Nanobody design against a DUF493 domain-containing protein

The target is a DUF493 domain-containing protein from a Pseudomonadota bacterium, possibly one domain of a longer chain. The site spans a helix face (E66, L69, R70, H73, V77), neighbouring strands (including K15, V17, R47, Y54 and M83 to L86) and nearby loops.

Target sequence: MQPPRIEFPADYPVKVVARTRATLRLEVDAVFERHFGPLPADGVSERLSAQGQYTSLTYVPRVEREEQLRALHAELVAMEGVMLVL

Starting nanobody: QVQLQESGGGLVQPGGSLRLSCAASGLIASIAAMGWFRQAPGKEREFVAMILKILGLSDYADSVKGRFTISRDNGKNTVYLQMDSLKPEDTAVYYCAAIDDDNDSPDFLKMFQSWGQGTQVTVSS

Predicted complex (target, then binder):
């Protein structure tokens, strides 16, 4: 019996929570575009915490291989001010 | 509802090691990530480490990188925090926490909706 695995390709939601800054959206957009190419602008959800100190960005890239998620996650968690990547 | 139970805390000399465990039970199928926070007396609770359900991807606070390792057992609902090269500054109550996969909060701490009761780690000569 083989263990369960994620089936690709999949539209996989990725959430990035980071300290709010004016350039955050552009910087994170650039990371996703490097890994997945252009994404629809209306497919990105942006939300602010109650006092605006954190920004949550949710992308839904089309993931073809597990290695794309590993590479994306590694780059995102290394960004200045990123608190959490799900 | 998810219940989290920590274990493995204790008293250790500087430079020593401890391994914390956190067992999850209840509605565990919805857990997207598990992690550790710590709180020293008079200080705010701070992030330590987290491991995602997806691919076991992990992240660490800068203060513990290279000294602490988060891991999970295969197919089990237990995460571990291996703490090496312990320092007096690591003294705190360590809390296990979990994020559900349908969580939509933009607030970093509020994303962790389930919390354990804590286990004390004391690093003292």
């Amino acid at each position: 019996m083989q263990p369960p695995r994620i089936e690709f390709p999949a539209d996989y939601p990725v959430k990035v929570v980071a300290r709010t800054r004016a350039t955050l959206r552009l910087e994170v957009d650039a990371v996703f575009e490097r890994h997945f190419g252009p994404l629809p602008a209306d497919g990105v959800s942006e939300r602010l915490s109650a006092q605006g100190q954190y920004t949550s960005l949710t992308y839904v890239p089309r993931v073809e291989r597990e290695e794309q998620l590993r590479a994306l996650h590694a780059e995102l968690v290394a960004m200045e001010g990123v608190m959490l990547v799900l | 509802q998810v219940q989290l139970q920590e274990s493995g805390g204790g008293l250790v000399q500087p430079g020593g090691s401890l391994r914390l465990s956190c067992a999850a039970s209840g509605l565990i199928a919805s857990i997207a990530a598990m992690g550790w926070f710590r709180q020293a007396p008079g200080k705010e609770r701070e992030f330590v480490a987290m491991i995602l359900k997806i691919l076991g991807l992990s992240d660490y606070a800068d203060s513990v990188k290279g000294r602490f390792t988060i891991s999970r057992d295969n197919g089990k609902n237990t995460v571990y925090l291996q703490m090496d090269s312990l320092k007096p500054e690591d003294t705190a109550v360590y809390y296990c926490a979990a994020i559900d996969d349908d969580n939509d909060s933009p607030d970093f701490l509020k994303m962790f909706q389930s919390w354990g009761q804590g286990t004390q780690v004391t690093v003292s000569s």

Residues are numbered sequentially along each chain, without an antibody scheme. All structures and changes in binding here are computed, and none is measured in the lab. Each round modifies the template, meaning the best design so far. At the start, the binder's CDR2 lies against the target's helix and its CDR3 against the strands.

In round 1, D59L, I99L and F108W seem to diminish predicted affinity sharply. In CDR2, L59 adds target H73 and L84 to the aspartate's contact with V77. In CDR3, L99 keeps target L86 but loses L84, and W108 meets the same residues as the phenylalanine. Binder S105 loses its backbone hydrogen bond to target K15. The added hydrophobic bulk apparently brings no net benefit.

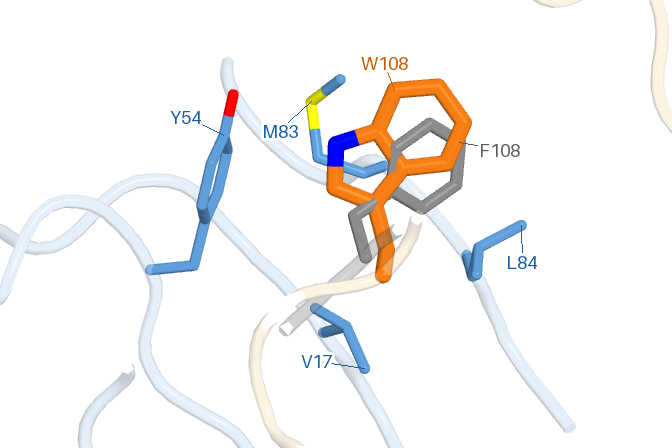
F108W beside target V17, Y54, M83 and L84, with the old side chain gray, the new one orange and the target's residues blue. Here and below, any dashes link polar atoms that lie close in one sampled model; the description keeps to bonds found in a majority of the models.

With L55I and P106V in place in round 2, the binder is predicted to underperform the template badly. Leucine 55 in CDR2 rests against target E66, L69 and R70, whereas isoleucine keeps only L69 and makes a backbone hydrogen bond to R70. V106 in CDR3 extends the proline's contact with target R47, L48 and S49 to Y54, T55 and S56. Binder D104 loses its salt bridge to target R47, and the binder's links to Y12 and K15 weaken.

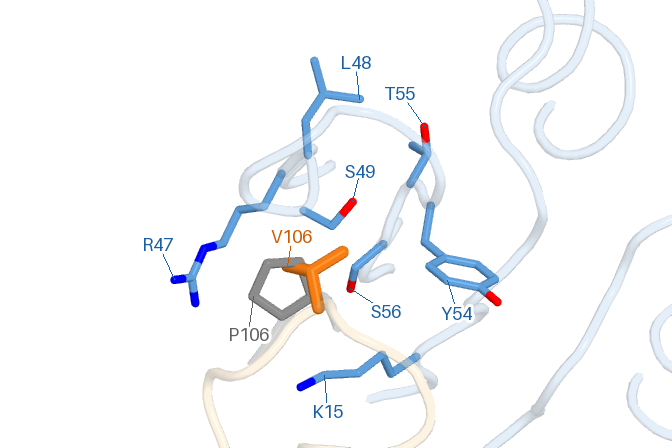
P106V with target K15, R47 to S49 and Y54 to S56.

In round 3, the K53R, P106V and F108P variant is a better predicted binder than the template, and replaces it. V106 again spreads across the target's strands, and P108 adds target V17 to the phenylalanine's Y54, M83 and L84. Neither lysine nor arginine at CDR2 position 53 engages the target consistently. Compact nonpolar residues may suit this surface, but since P106V also appears in round 2, it does not guarantee a gain.

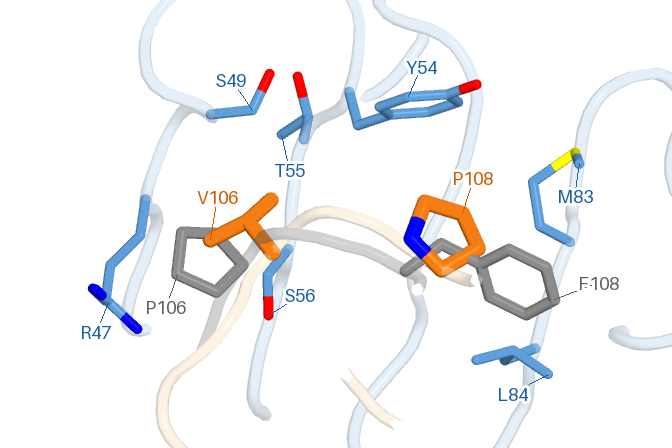
P106V and F108P with target R47, S49, Y54 to S56, M83 and L84.

Predicted binding after L55F and P108A in round 4 is greatly reduced. F55 reaches target F8 as well as E66 and L69, and bonds through the backbone to R70. A108 retains only target L84, giving up V17, Y54 and M83, and binder D104 loses its hydrogen bond to target R47. Alanine is probably too small to cover the patch under the proline ring.

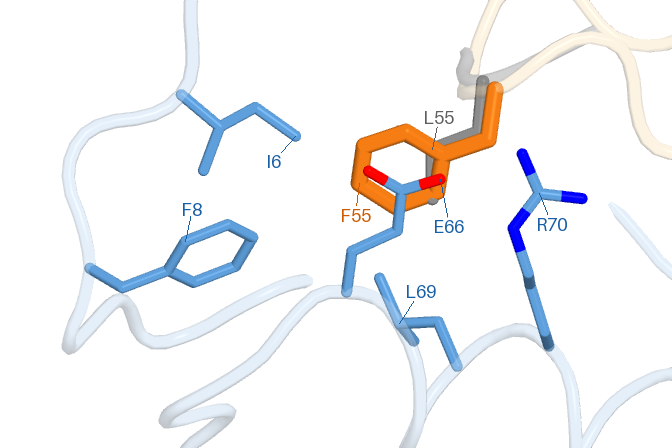
L55F with target I6, F8, E66, L69 and R70.

Should R53S, L55G and Q113G be made, as in round 5, recognition of the target is expected to deteriorate severely. Binder positions 53 and 113 have no stable partner before or after. G55 makes a backbone hydrogen bond to target R70 but has no side chain to lay against E66 and L69, which is the likeliest cost.

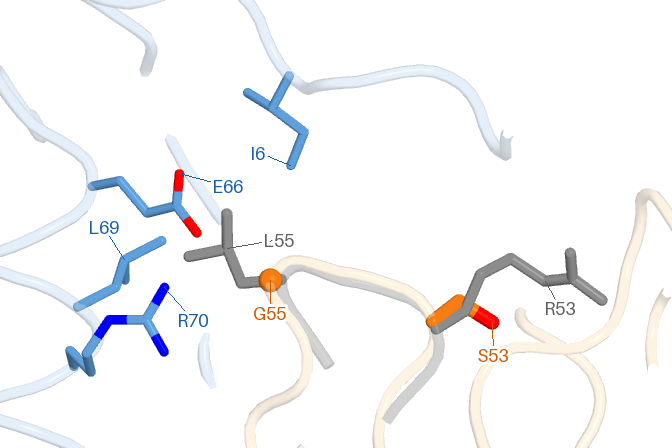
L55G and R53S with target I6, E66, L69 and R70.

In round 6, I54T, V106T and F112L seem to cut predicted affinity steeply. T54 in CDR2 keeps target I6 and Y12 and adds a hydrogen bond to Y12. T106, shaped like valine but polar, loses target R47, Y54 and T55. In CDR3, L112 no longer reaches target L84 as the phenylalanine does. One new bond seems poor compensation for the lost nonpolar contact.

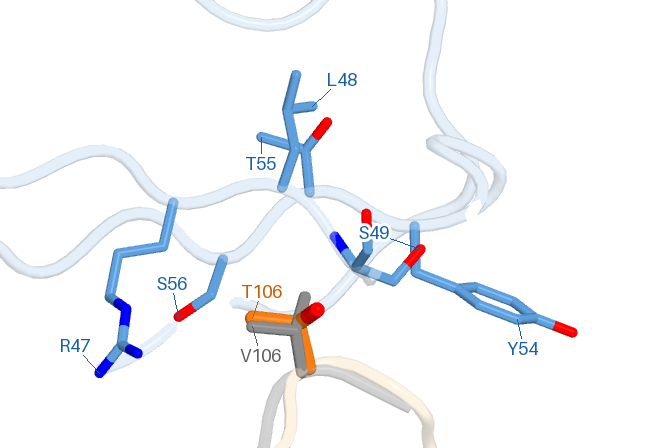
V106T with target R47 to S49 and Y54 to S56.

With S58T and F112W in round 7, the binder is predicted to outbind the template, and both are carried forward. Position 58 in CDR2 only grazes target H73 with either residue. W112 lies on target L84 as before, perhaps covering it better with its larger ring. Elsewhere, binder M34 and R53 pick up target M1, and framework R72 picks up P3.

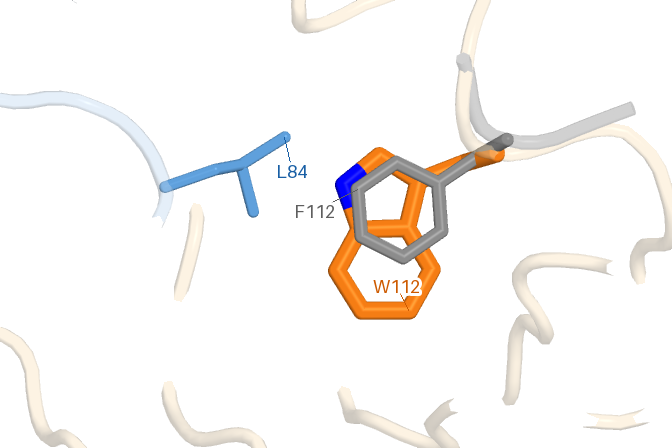
F112W with target L84.

The L52E and L55I variant of round 8 is a worse predicted binder than the template. Leucine 52 in CDR2 sits against target L86, while glutamate leaves it and merely brushes M1 and Y12. A carboxylate is presumably a poor partner for that hydrocarbon side chain. I55 keeps target E66 and L69 but trades close contact with R70 for a backbone hydrogen bond.

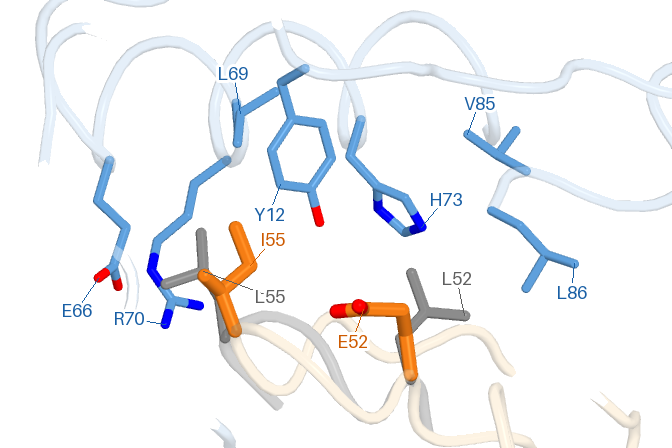
L55I and L52E with target Y12, E66, L69, R70, H73, V85 and L86.

Predicted binding after I99M and W112F in round 9 is much lower. M99 holds target L86 but not L84, just as leucine does in round 1, and F112 only skims L84. Both replacements withdraw from the same exposed leucine, which suggests that covering it matters.

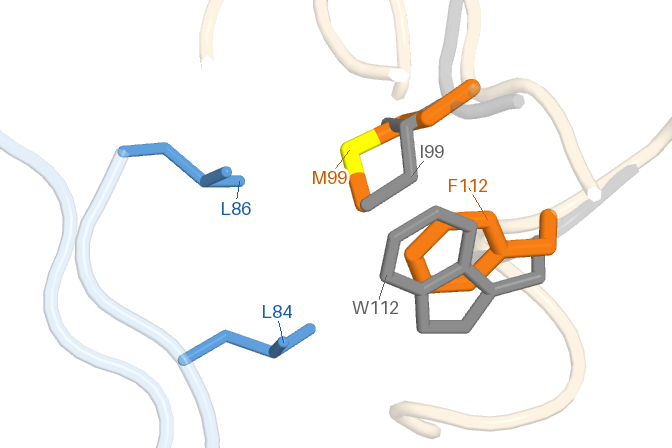
I99M and W112F with target L84 and L86.

If L55F, D104E and P108A are made in round 10, recognition is expected to deteriorate greatly. F55 gains target I6 and F8, but A108 loses V17 and Y54. E104 in CDR3 keeps the aspartate's charge yet drops its backbone hydrogen bond to target R47. As in round 4, the aromatic ring's wider reach accompanies losses along CDR3.

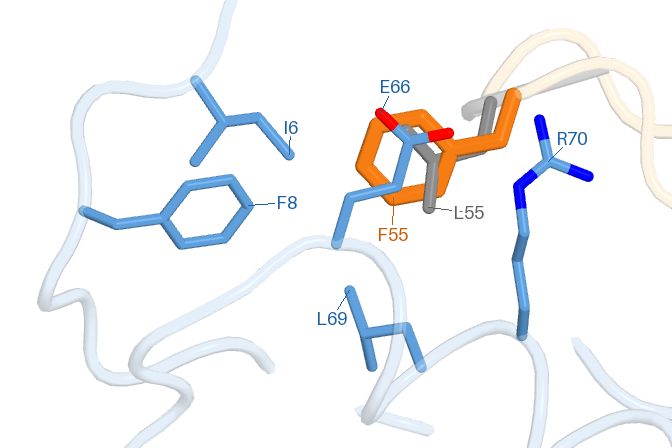
L55F with target I6, F8, E66, L69 and R70.

In round 11, L57V, D104L and S105A seem to lower predicted affinity a great deal. Leucine 57 in CDR2 spans target R70 and H73, and the shorter valine reaches only H73. L104 loses the hydrogen bond to target R47, and A105 loses the serine's faint touch on K15. The binder thus appears to loosen at both helix and strands.

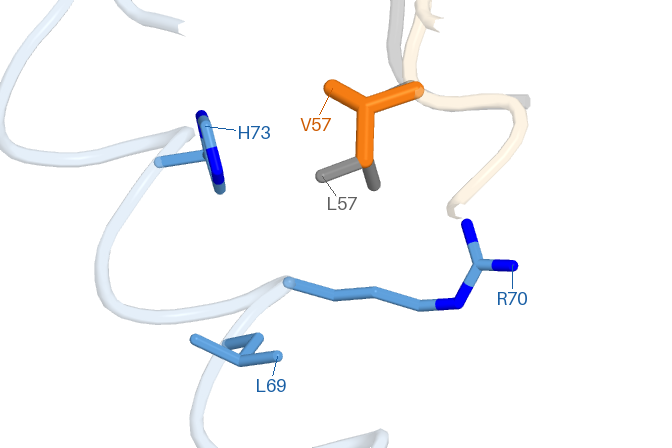
L57V with target L69, R70 and H73.

With I54L and S105P in round 12, the binder is predicted to fall far short of the template. L54 keeps target I6 and Y12 and adds L69, while P105 leaves K15. Binder N103 loses its backbone hydrogen bond to target K15, but D104 gains salt bridges to K15 and R47. These contacts do not explain so large a drop.

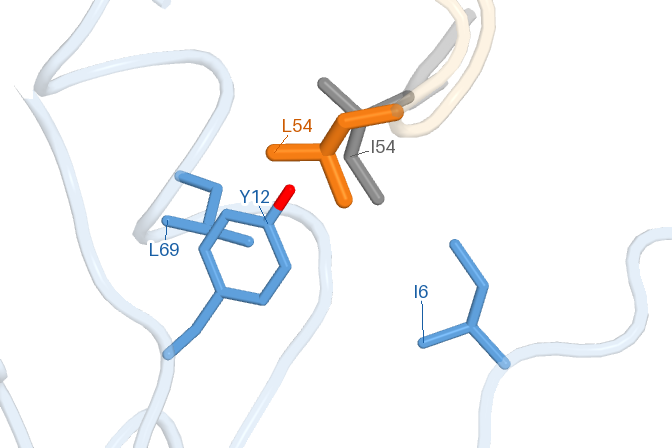
I54L with target I6, Y12 and L69.

The M34V and L55G variant of round 13 is a far worse predicted binder than the template. V34 in CDR1 all but loses the methionine's contact with target M1, and binder R53 loses M1 too. G55 leaves target E66, L69 and R70 largely uncovered, again suggesting that the helix needs a side chain here.

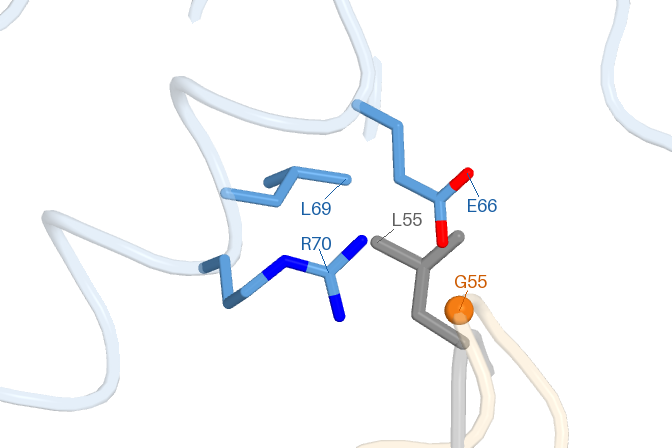
L55G with target E66, L69 and R70.

Predicted binding after L57Q and T58S in round 14 drops steeply. Q57 keeps target R70 and H73 and adds a hydrogen bond to H73, while S58 loses the threonine's slight contact with H73. New hydrogen bonds also form to target M1 and Q2. The contacts offer no clear cause, though burying a polar amide may be costly.

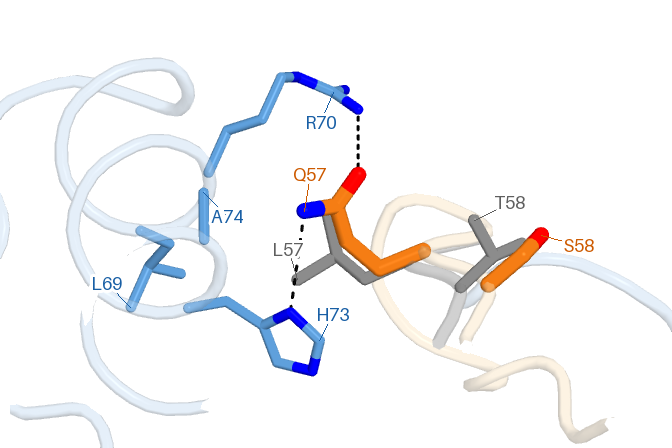
L57Q and T58S with target L69, R70, H73 and A74.

Should L57Y and N103S be made in round 15, recognition is expected to suffer heavily. Y57 keeps target H73 but loses R70, and S103 in CDR3 drops the backbone hydrogen bond to K15. The binder shifts on the target, and its L52 parts from target L86. The ring may be too bulky for the leucine's place.

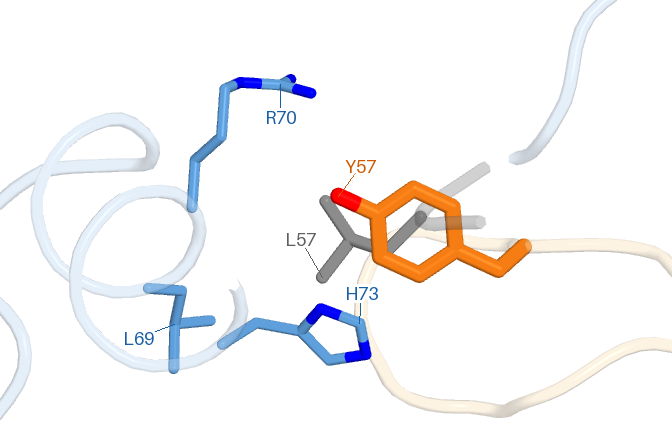
L57Y with target L69, R70 and H73.

In round 16, I31V and L57F seem to weaken predicted affinity greatly. V31 in CDR1 loses a marginal contact with target M1. F57 adds target L69 to R70 and H73, but binder L52 loses target L86 and binder L55 loses target R70. A ring at 57 again appears to displace its neighbours.

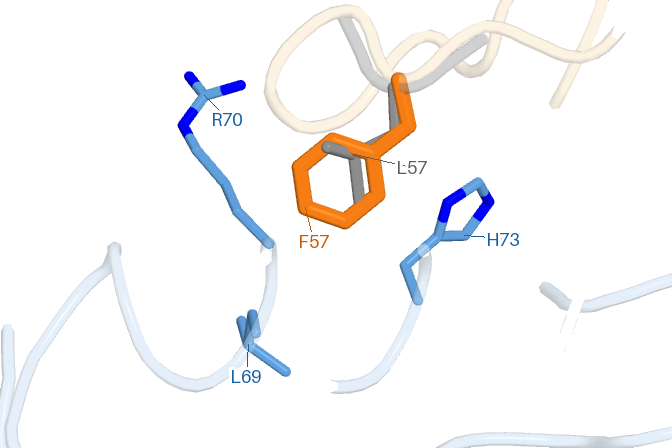
L57F with target L69, R70 and H73.

With D59Y and D104Q in round 17, the binder is predicted to trail the template widely. Y59 meets target V77 just as the aspartate does. Q104 swaps the backbone hydrogen bond to target R47 for another hydrogen bond to that residue, and binder L52 loses target L86. Removing a negative charge beside an arginine may contribute.

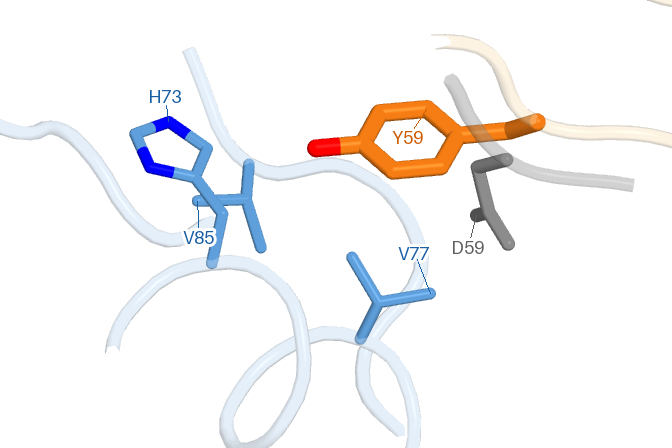
D59Y with target H73, V77 and V85.

The I51F and D104S variant of round 18 is a much worse predicted binder than the template. F51 in CDR2 loses a light touch on target M1, while S104 preserves the backbone hydrogen bond to R47. Binder I54 gains target L69, H73 and L86, as L52 loses L86 and M34 and R53 lose M1. The larger residue at 51 may be rearranging the loop.

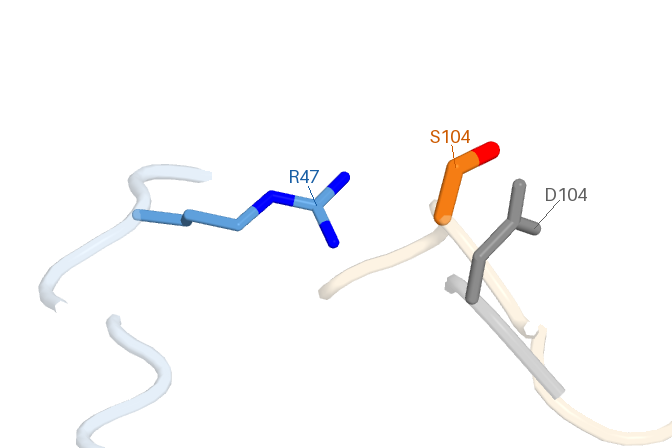
D104S with target R47.

Predicted binding after A32V and M111A in round 19 is improved, and both are kept. V32 in CDR1 just reaches target M1, which alanine does not, and A111 in CDR3 retains only a trace of the methionine's contact with L84. Binder R53 gains a hydrogen bond to the backbone of target Q2, and the bond to target K15 passes from binder N103 to S105. The benefit may come indirectly, through the loops settling differently.

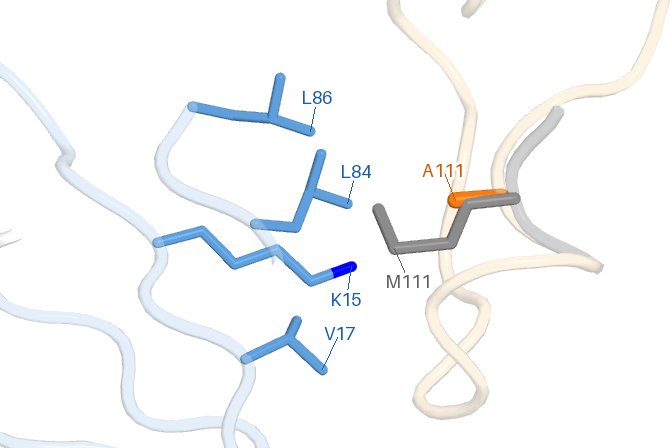
M111A with target K15, V17, L84 and L86.

The round 19 design is the best overall, carrying A32V, K53R, S58T, P106V, F108P, M111A and F112W. It is predicted to bind far better than the start, with a confidently modelled interface.

Final nanobody: QVQLQESGGGLVQPGGSLRLSCAASGLIASIVAMGWFRQAPGKEREFVAMILRILGLTDYADSVKGRFTISRDNGKNTVYLQMDSLKPEDTAVYYCAAIDDDNDSVDPLKAWQSWGQGTQVTVSS

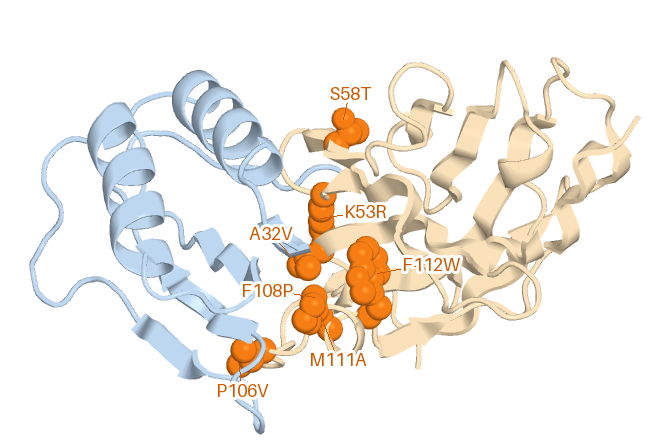
The final complex, with the target pale blue, the binder pale orange and side chains that differ from the start as orange spheres.

No replacement is tested alone, so each preference is an inference. The predictions favor aliphatic side chains in CDR2: I54 against target I6 and Y12, and leucines at 55 and 57 along the helix from E66 to H73. They favor covering target L84 and L86 with binder M50, L52 and I99, with tryptophan at 112 and room for a small residue at 111. On the remaining strand surface they favor compact V106 and P108, with D104 beside target R47 and a backbone hydrogen bond to K15. Binder M34 and R53 hold the target's N-terminal residues, and D59 stays beside target V77.

The predictions disfavor glycine, isoleucine or phenylalanine at binder position 55, aromatic, shorter or polar residues at 57, a charge at 52, threonine at 106, alanine at 108 and every substitute tried for D104. Extra hydrogen bonds or wider contacts often appear in designs predicted to bind less well, so they are a poor reason to give up a snug nonpolar fit.